The target is an Hpt domain-containing protein from a Flavobacteriales bacterium.

Target sequence: MDNAFQQGPVMPVTDLSYLNDLSGGDPAFVVEMIDLFNDKIPEYLQQLENHMLKQDWQEVKALAHTIKPNIDYMGIDNLKEVVRRIEKLAGEETETEEIPALLSKMKEVCSEAIQELRVEADKLR

Starting nanobody, numbered sequentially along its chain: QVQLVESGGGLVQAGGSLRLSCAASGYTFDAEEDGWYRQAPGKERELVAGIILSWDRTYYADSVKGRFTISRDNAKNTVYLQMNSLKPEDTAVYYCAAGIEDEPMQRYWGQGTQVTVSS

Modelled complex:
Amino acid sequence: MDNAFQQGPVMPVTDLSYLNDLSGGDPAFVVEMIDLFNDKIPEYLQQLENHMLKQDWQEVKALAHTIKPNIDYMGIDNLKEVVRRIEKLAGEETETEEIPALLSKMKEVCSEAIQELRVEADKLR
Amino acid sequence: QVQLVESGGGLVQAGGSLRLSCAASGYTFDAEEDGWYRQAPGKERELVAGIILSWDRTYYADSVKGRFTISRDNAKNTVYLQMNSLKPEDTAVYYCAAGIEDEPMQRYWGQGTQVTVSS
């Protein structure tokens, strides 16, 4: 019986189809966008968490808005609804007690995405 | 329904200039990214220049750096490509494309405009 390390559902959390179409097949462009994502996303998530802890909901909304197209460029499908829910709840300042769990999922999936994208970028260098 | 329409193509002598325009029609959307692409006969479509709004970046293929400039007029929802110092190898059909948040983000393409640079 395989365990979590060898689980067959090691499905990628990223999908480079959009980025490849955007790049017109230019691997240098793909690598540059991956590098920007890997550089900026951890910073954005840390800022989002800091504002969430201070209950600065309009700043949480603004950061979710900034993160949203990054999720779309890298095809991180299982975060598309998550980031939009954070943006909505923070902007309306309703049901904000859901946001910590949503952010925890964003951090987990983005950590996986960054590792996947490093491998893909190394293949293209 | 988003439609992108290119204009400004034509025939020009090497060393000349052209300005291409890409206007959205049918409604107003804010694009998250814009791009100009080109396809010469028998070749694959390639990225020429792009604007990535979320990262405040413009991008140019090495073959056009210093000669082409992409810009955007947000009030007119129009993207431009200023092409200077044109060379015969710039001959191609030029296409604009845009990534527009439409739940989810979707990519739209124009029908293309011919640019022919004679030697």

All structures and binding outcomes here are computed predictions, and none has been measured.

## Candidate 1

Q: What happens when the binder's phenylalanine 29 goes to aspartate in CDR1 and glutamate 101 to phenylalanine in CDR3?

A: Predicted affinity is lower. Phe101 packs against target Tyr18, Pro69, Asp72 and Tyr73, but gives up glutamate's salt bridge to target Arg84. Position 29, previously without steady contact, only grazes target His65.

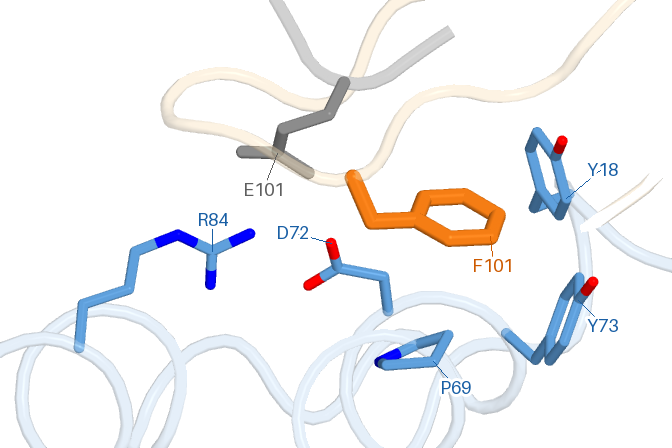
Glutamate 101 to phenylalanine near target Tyr18, Asp72 and Arg84, with the old side chain gray, the new orange and target residues blue. Only one of the repeated predictions is pictured each time, with dashes for its possible hydrogen bonds; a bond that most other predictions lack is treated as absent in the text.

## Candidate 2

Q: What about tryptophan 55 to tyrosine in CDR2, with glutamate 101 to phenylalanine?

A: The modelled interface deteriorates. Tyr55 keeps the hydrogen bond to target Asn70, but the smaller ring loses target Phe37 and Tyr73. The salt bridge from position 101 also disappears, so either edit could be responsible.

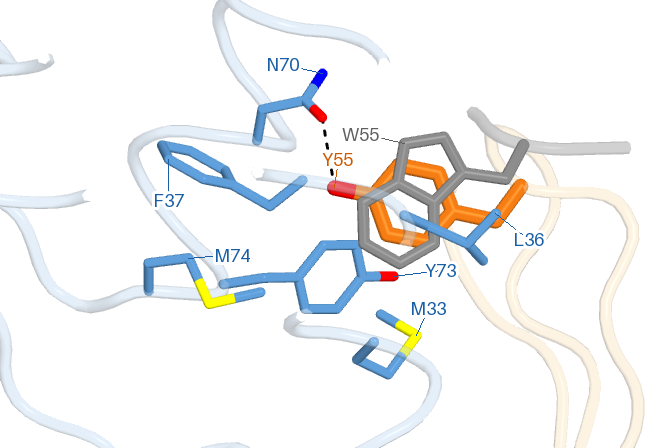
Tryptophan 55 to tyrosine, with target Met33, Phe37, Asn70 and Tyr73.

## Candidate 3

Q: How do serine 54 to asparagine, glycine 99 to alanine and arginine 107 to lysine fare?

A: This candidate is inferior by the score. Asn54 gains a hydrogen bond to the target's Thr66 backbone, and position 99 still just brushes target Tyr18. In CDR3, Lys107 keeps arginine's charge but loses its salt bridge to target Asp21 and packing against Tyr18, a plausible cost.

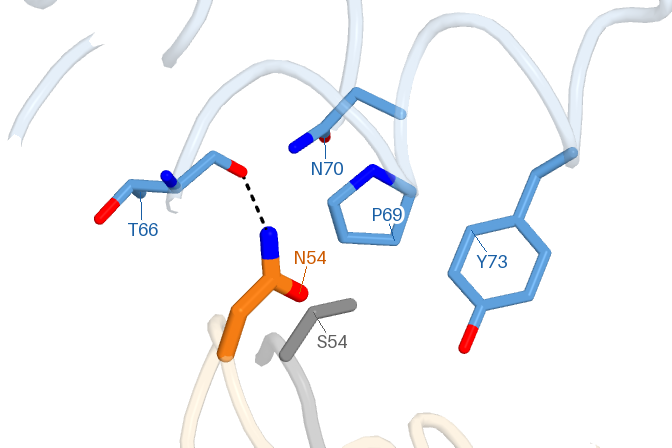
Serine 54 to asparagine, with target Thr66 and Pro69.

## Candidate 4

Q: What does glutamate 101 to phenylalanine do alone?

A: The design is less likely to bind, by the model. The edit removes a like-charge encounter with target Asp72, but also the Arg84 salt bridge. As the ring settles against target Pro69 and Tyr73, binder Met105 loses both, suggesting that it displaces existing packing.

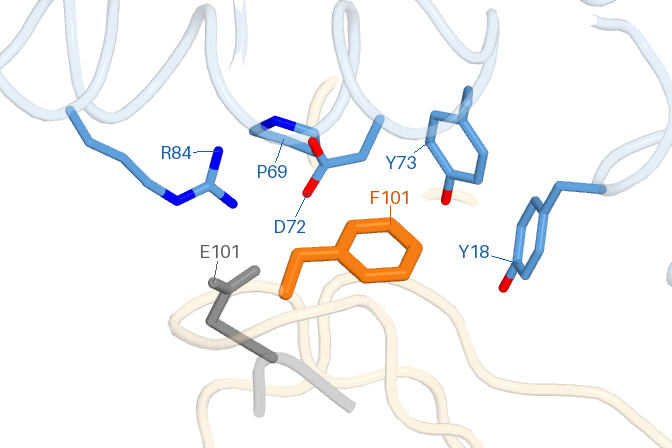
Glutamate 101 to phenylalanine, with target Pro69, Tyr73 and Arg84.

## Candidate 5

Q: What follows from isoleucine 52 to leucine in CDR2 and proline 104 to phenylalanine in CDR3?

A: Predicted affinity falls. Leu52 adds target Leu22 to its hydrophobic partners, and Phe104 reaches target Lys80, Glu81 and Arg84. However, binder Glu32 now sits near the like-charged target Asp72, and framework Tyr37 loses a hydrogen bond, which may offset the gains.

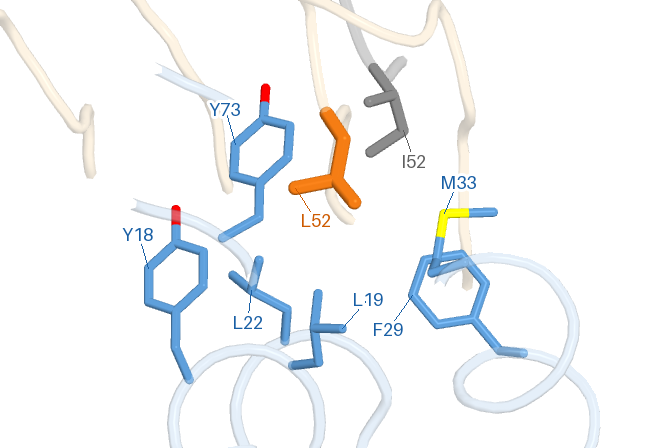
Isoleucine 52 to leucine, with target Leu22, Phe29, Met33 and Tyr73.

## Candidate 6

Q: Suppose we combine glutamate 33 to proline, serine 54 to asparagine and tyrosine 59 to phenylalanine?

A: The modelled interface deteriorates sharply. In CDR1, Pro33 loses glutamate's hydrogen bond to target Tyr18 and its packing against Leu22 and Tyr73. Phe59, lacking a hydroxyl, cannot hydrogen-bond to target Asp26. Asn54's new bond to target Tyr73 apparently does not compensate.

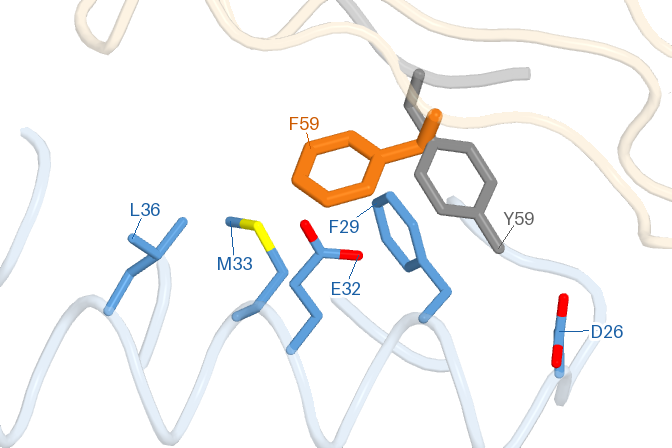
Tyrosine 59 to phenylalanine, with target Asp26, Phe29 and Glu32.

## Candidate 7

Q: What comes of serine 54 to threonine and glycine 99 to serine?

A: The pair is inferior by the score. Thr54 sits more firmly against target Pro69, while position 99 stays marginal. The cost may lie elsewhere, as binder Trp55, Met105 and Arg107 all lose some packing.

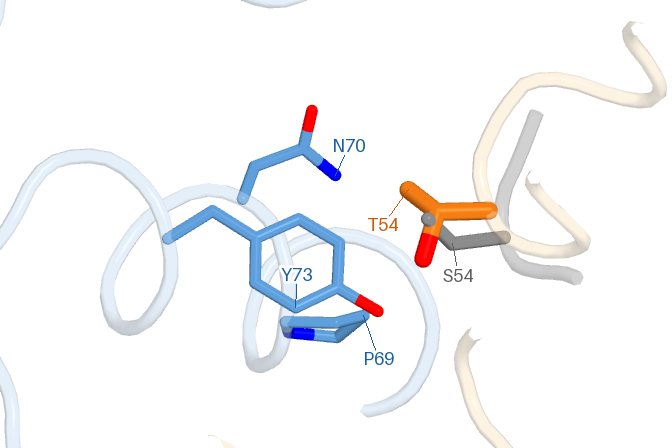
Serine 54 to threonine, with target Pro69, Asn70 and Tyr73.

## Candidate 8

Q: And tyrosine 59 to tryptophan, glycine 99 to arginine and arginine 107 to serine?

A: Predicted affinity is much lower. The pose shifts, with Arg99 forming a salt bridge to target Asp72 but approaching the like-charged Arg84. Trp59 loses the hydrogen bond to target Asp26, and little Ser107 holds none of arginine's contacts.

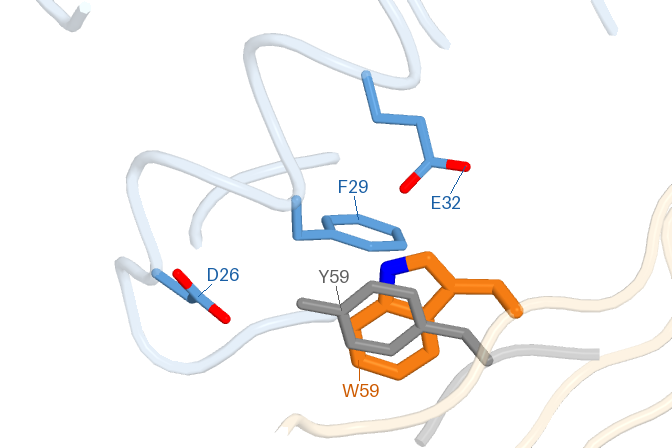
Tyrosine 59 to tryptophan, with target Asp26, Phe29 and Glu32.

## Candidate 9

Q: What about isoleucine 52 to valine, tryptophan 55 to tyrosine and glycine 99 to valine?

A: The modelled interface improves, and this becomes the parent sequence. Val52 loses target Phe29 and Tyr55 loses Phe37, though its Asn70 hydrogen bond survives. Val99 only skims target Tyr18. Binder Glu33 now hydrogen-bonds to target Tyr73 as well as Tyr18, so the smaller CDR2 side chains may allow better seating, but no edit is isolated.

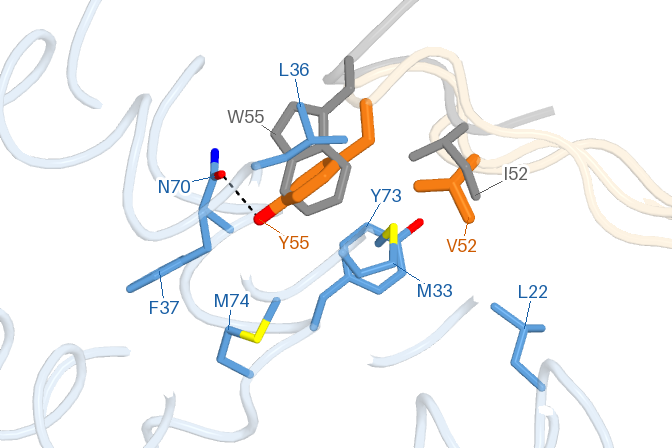
Tryptophan 55 to tyrosine and isoleucine 52 to valine, with target Met33, Asn70 and Tyr73.

## Candidate 10

Q: How does the new parent sequence respond to serine 54 to arginine and tyrosine 55 to tryptophan?

A: It becomes less likely to bind, by the model. Position 54 trades target Pro69 for Thr66, and Trp55 loses target Tyr73 and the Asn70 hydrogen bond. Together, these bulky side chains may fit poorly.

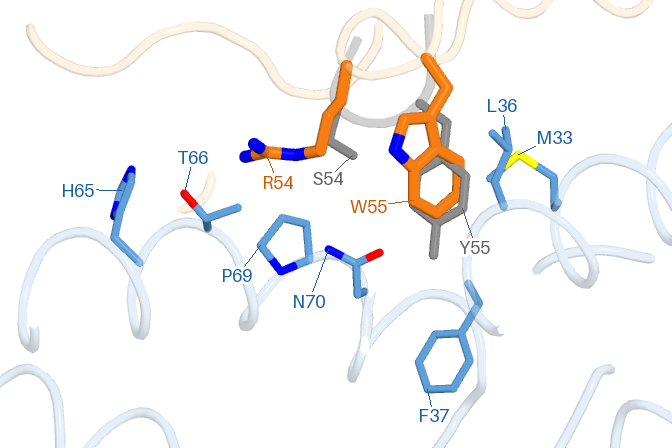
Tyrosine 55 to tryptophan and serine 54 to arginine, with target Thr66, Pro69 and Asn70.

## Candidate 11

Q: What happens with aspartate 30 to tyrosine, valine 52 to alanine and arginine 57 to tyrosine?

A: The result is far inferior by the score. The model cannot place the binder reliably, so contacts cannot explain it. In the parent sequence, Asp30 has no steady partner, Val52 rests against target Met33 and Tyr73, and Arg57 pairs with target Glu32.

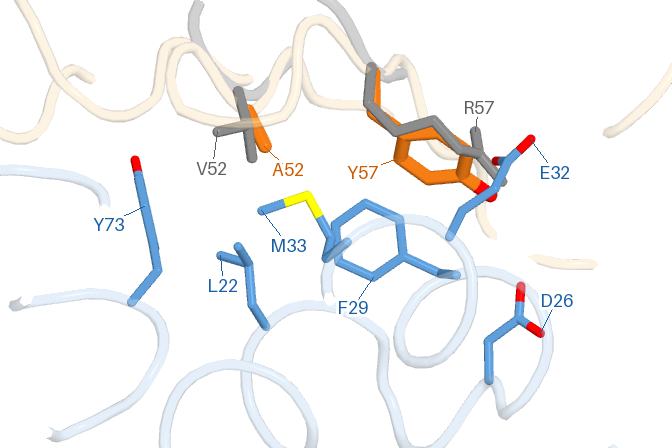
Arginine 57 to tyrosine and valine 52 to alanine, laid onto the parent's pose near target Glu32, Met33 and Tyr73.

## Candidate 12

Q: What do alanine 31 to isoleucine and serine 54 to isoleucine bring?

A: Predicted affinity is higher, and both edits enter the parent sequence. Where serine packs against only target Pro69, the larger, nonpolar Ile54 also covers Asn70 and Tyr73. Binder Val52 regains target Phe29. Position 31 makes no steady contact either way, so Ile54 is the likelier contributor, though untested alone.

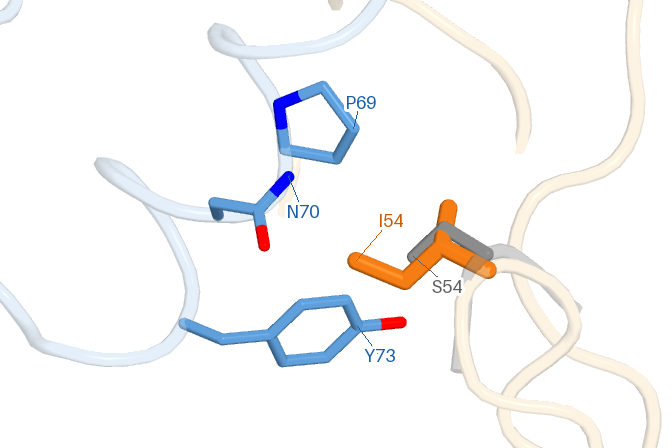
Serine 54 to isoleucine, with target Pro69, Asn70 and Tyr73.

## Candidate 13

Q: In CDR3, what about aspartate 102 to glutamate and arginine 107 to tyrosine?

A: The modelled interface deteriorates. Tyr107 preserves arginine's hydrogen bond to target Tyr18, but Glu102 loses aspartate's salt bridge to target Lys68. The charge is unchanged, so side-chain length may matter.

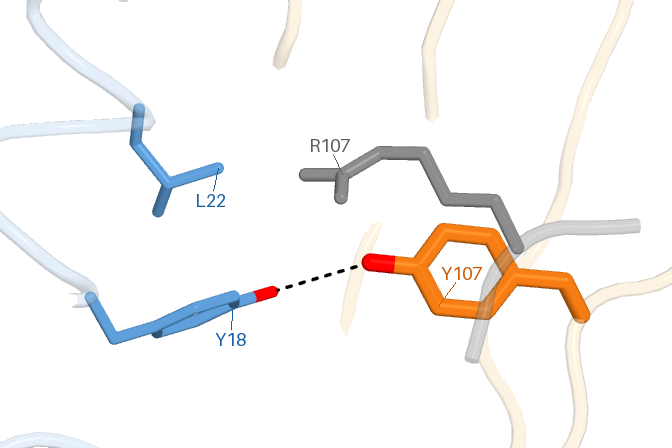
Arginine 107 to tyrosine, with target Tyr18 and Leu22.

## Candidate 14

Q: What does arginine 57 to valine do by itself in CDR2?

A: The design is more likely to bind, by the model, and becomes the parent sequence. The salt bridge to target Glu32 and contact with Leu36 give way to packing against Phe29, Glu32 and Met33. Covering this largely hydrophobic patch seems worth more than the charge pair.

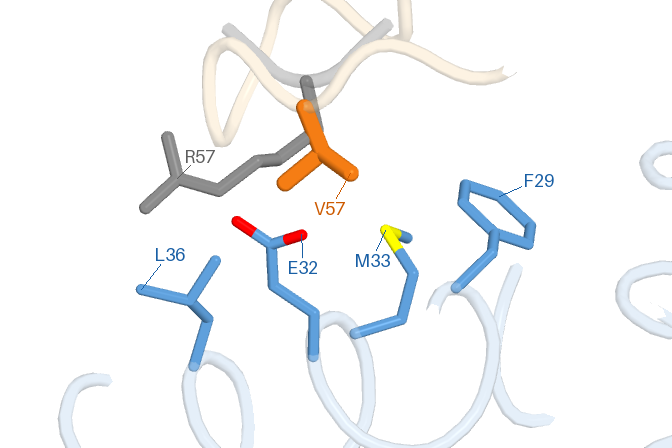
Arginine 57 to valine, with target Phe29, Glu32, Met33 and Leu36.

## Candidate 15

Q: How do the binder's glutamate 32 to tyrosine, tyrosine 55 to methionine and valine 57 to arginine fare?

A: Predicted affinity drops steeply. Tyr32 gains hydrogen bonds to target Asp72 and Tyr73, but Met55 loses target Leu36, Phe37, Lys40 and the Asn70 hydrogen bond. Arg57 restores its salt bridge while losing target Met33. The CDR2 losses probably dominate.

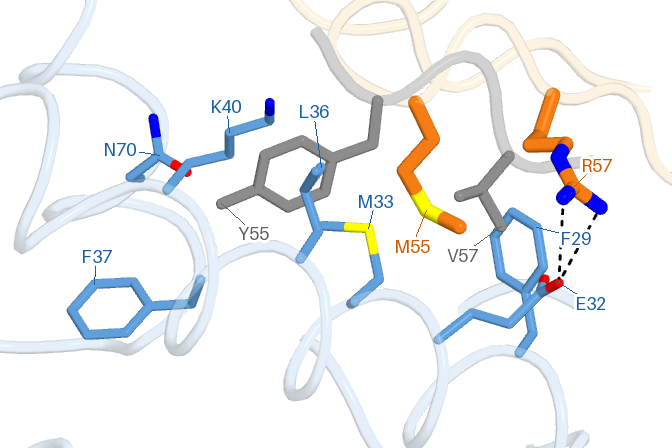
Tyrosine 55 to methionine and valine 57 to arginine, with target Glu32, Met33, Phe37 and Asn70.

## Candidate 16

Q: What about tyrosine 59 to aspartate and proline 104 to arginine?

A: This candidate is inferior by the score. Asp59 loses target Leu22 and brings a negative charge close to target Asp26, where repulsion is likely. Arg104 finds no steady partner, whereas proline grazes target Asp72.

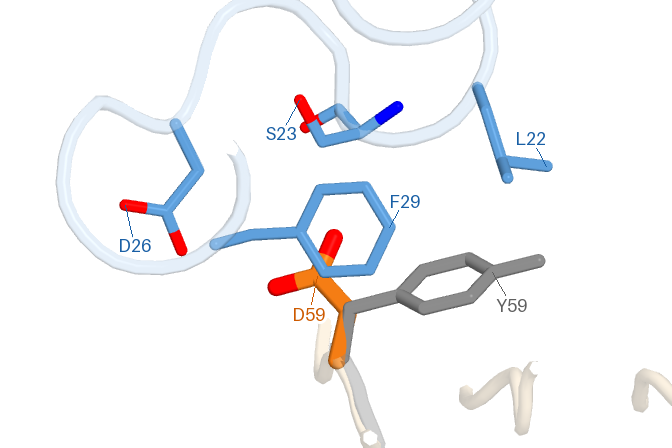
Tyrosine 59 to aspartate, with target Leu22, Asp26 and Phe29.

## Candidate 17

Q: What follows from isoleucine 54 to proline, valine 57 to leucine and tyrosine 59 to tryptophan?

A: The modelled interface deteriorates greatly. Leu57 and Trp59 keep their predecessors' packing partners, but Pro54 loses target Asn70 and Tyr73 and scarcely reaches Pro69. Binder Glu33 also loses its hydrogen bonds to target Tyr18 and Tyr73, suggesting a disturbance beyond CDR2.

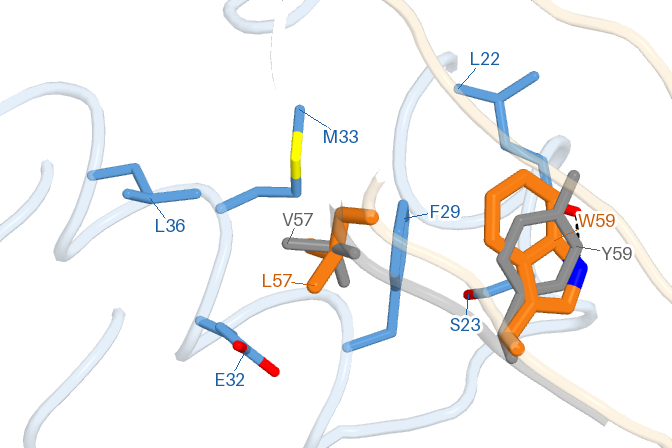
Valine 57 to leucine and tyrosine 59 to tryptophan, with target Leu22, Phe29 and Met33.

## What the target wants

Candidate 14 is the best overall, with a confidently modelled interface and much higher predicted affinity than the start. It carries the edits that give Ile31, Val52, Ile54, Tyr55, Val57 and Val99.

Final sequence: QVQLVESGGGLVQAGGSLRLSCAASGYTFDIEEDGWYRQAPGKERELVAGIVLIYDVTYYADSVKGRFTISRDNAKNTVYLQMNSLKPEDTAVYYCAAVIEDEPMQRYWGQGTQVTVSS

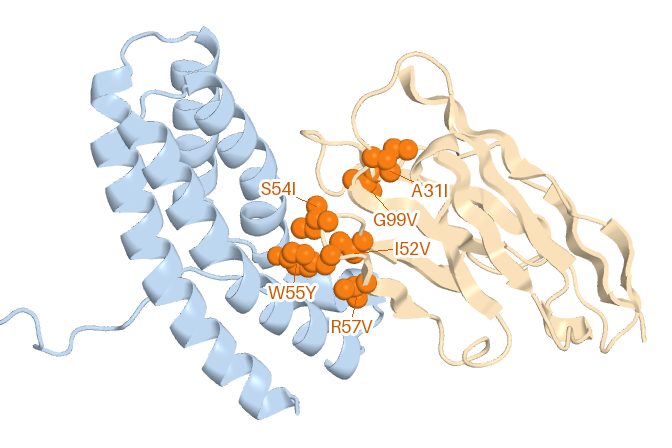
The final complex, with the target pale blue, the binder pale orange and side chains that differ from the start as orange spheres.

The predictions favor a compact hydrophobic CDR2, with valines at 52 and 57 over target Phe29 and Met33, and isoleucine at 54 against target Pro69, Asn70 and Tyr73. Tyrosine suits position 55, packing against target Met33, Leu36 and Phe37 while hydrogen-bonding to Asn70. It also suits 59, beside target Leu22 and Phe29.

Around this core, the model favors keeping polar partners: binder Glu33 with target Tyr18 and Tyr73, Glu101 with target His65, Arg107 with target Tyr18, and framework Lys65 with target Asp26.

The predictions disfavor phenylalanine at 101 and arginine at 57. Proline at 33 or 54, methionine at 55 and aspartate at 59 also look worth avoiding, though each is tested only alongside other edits.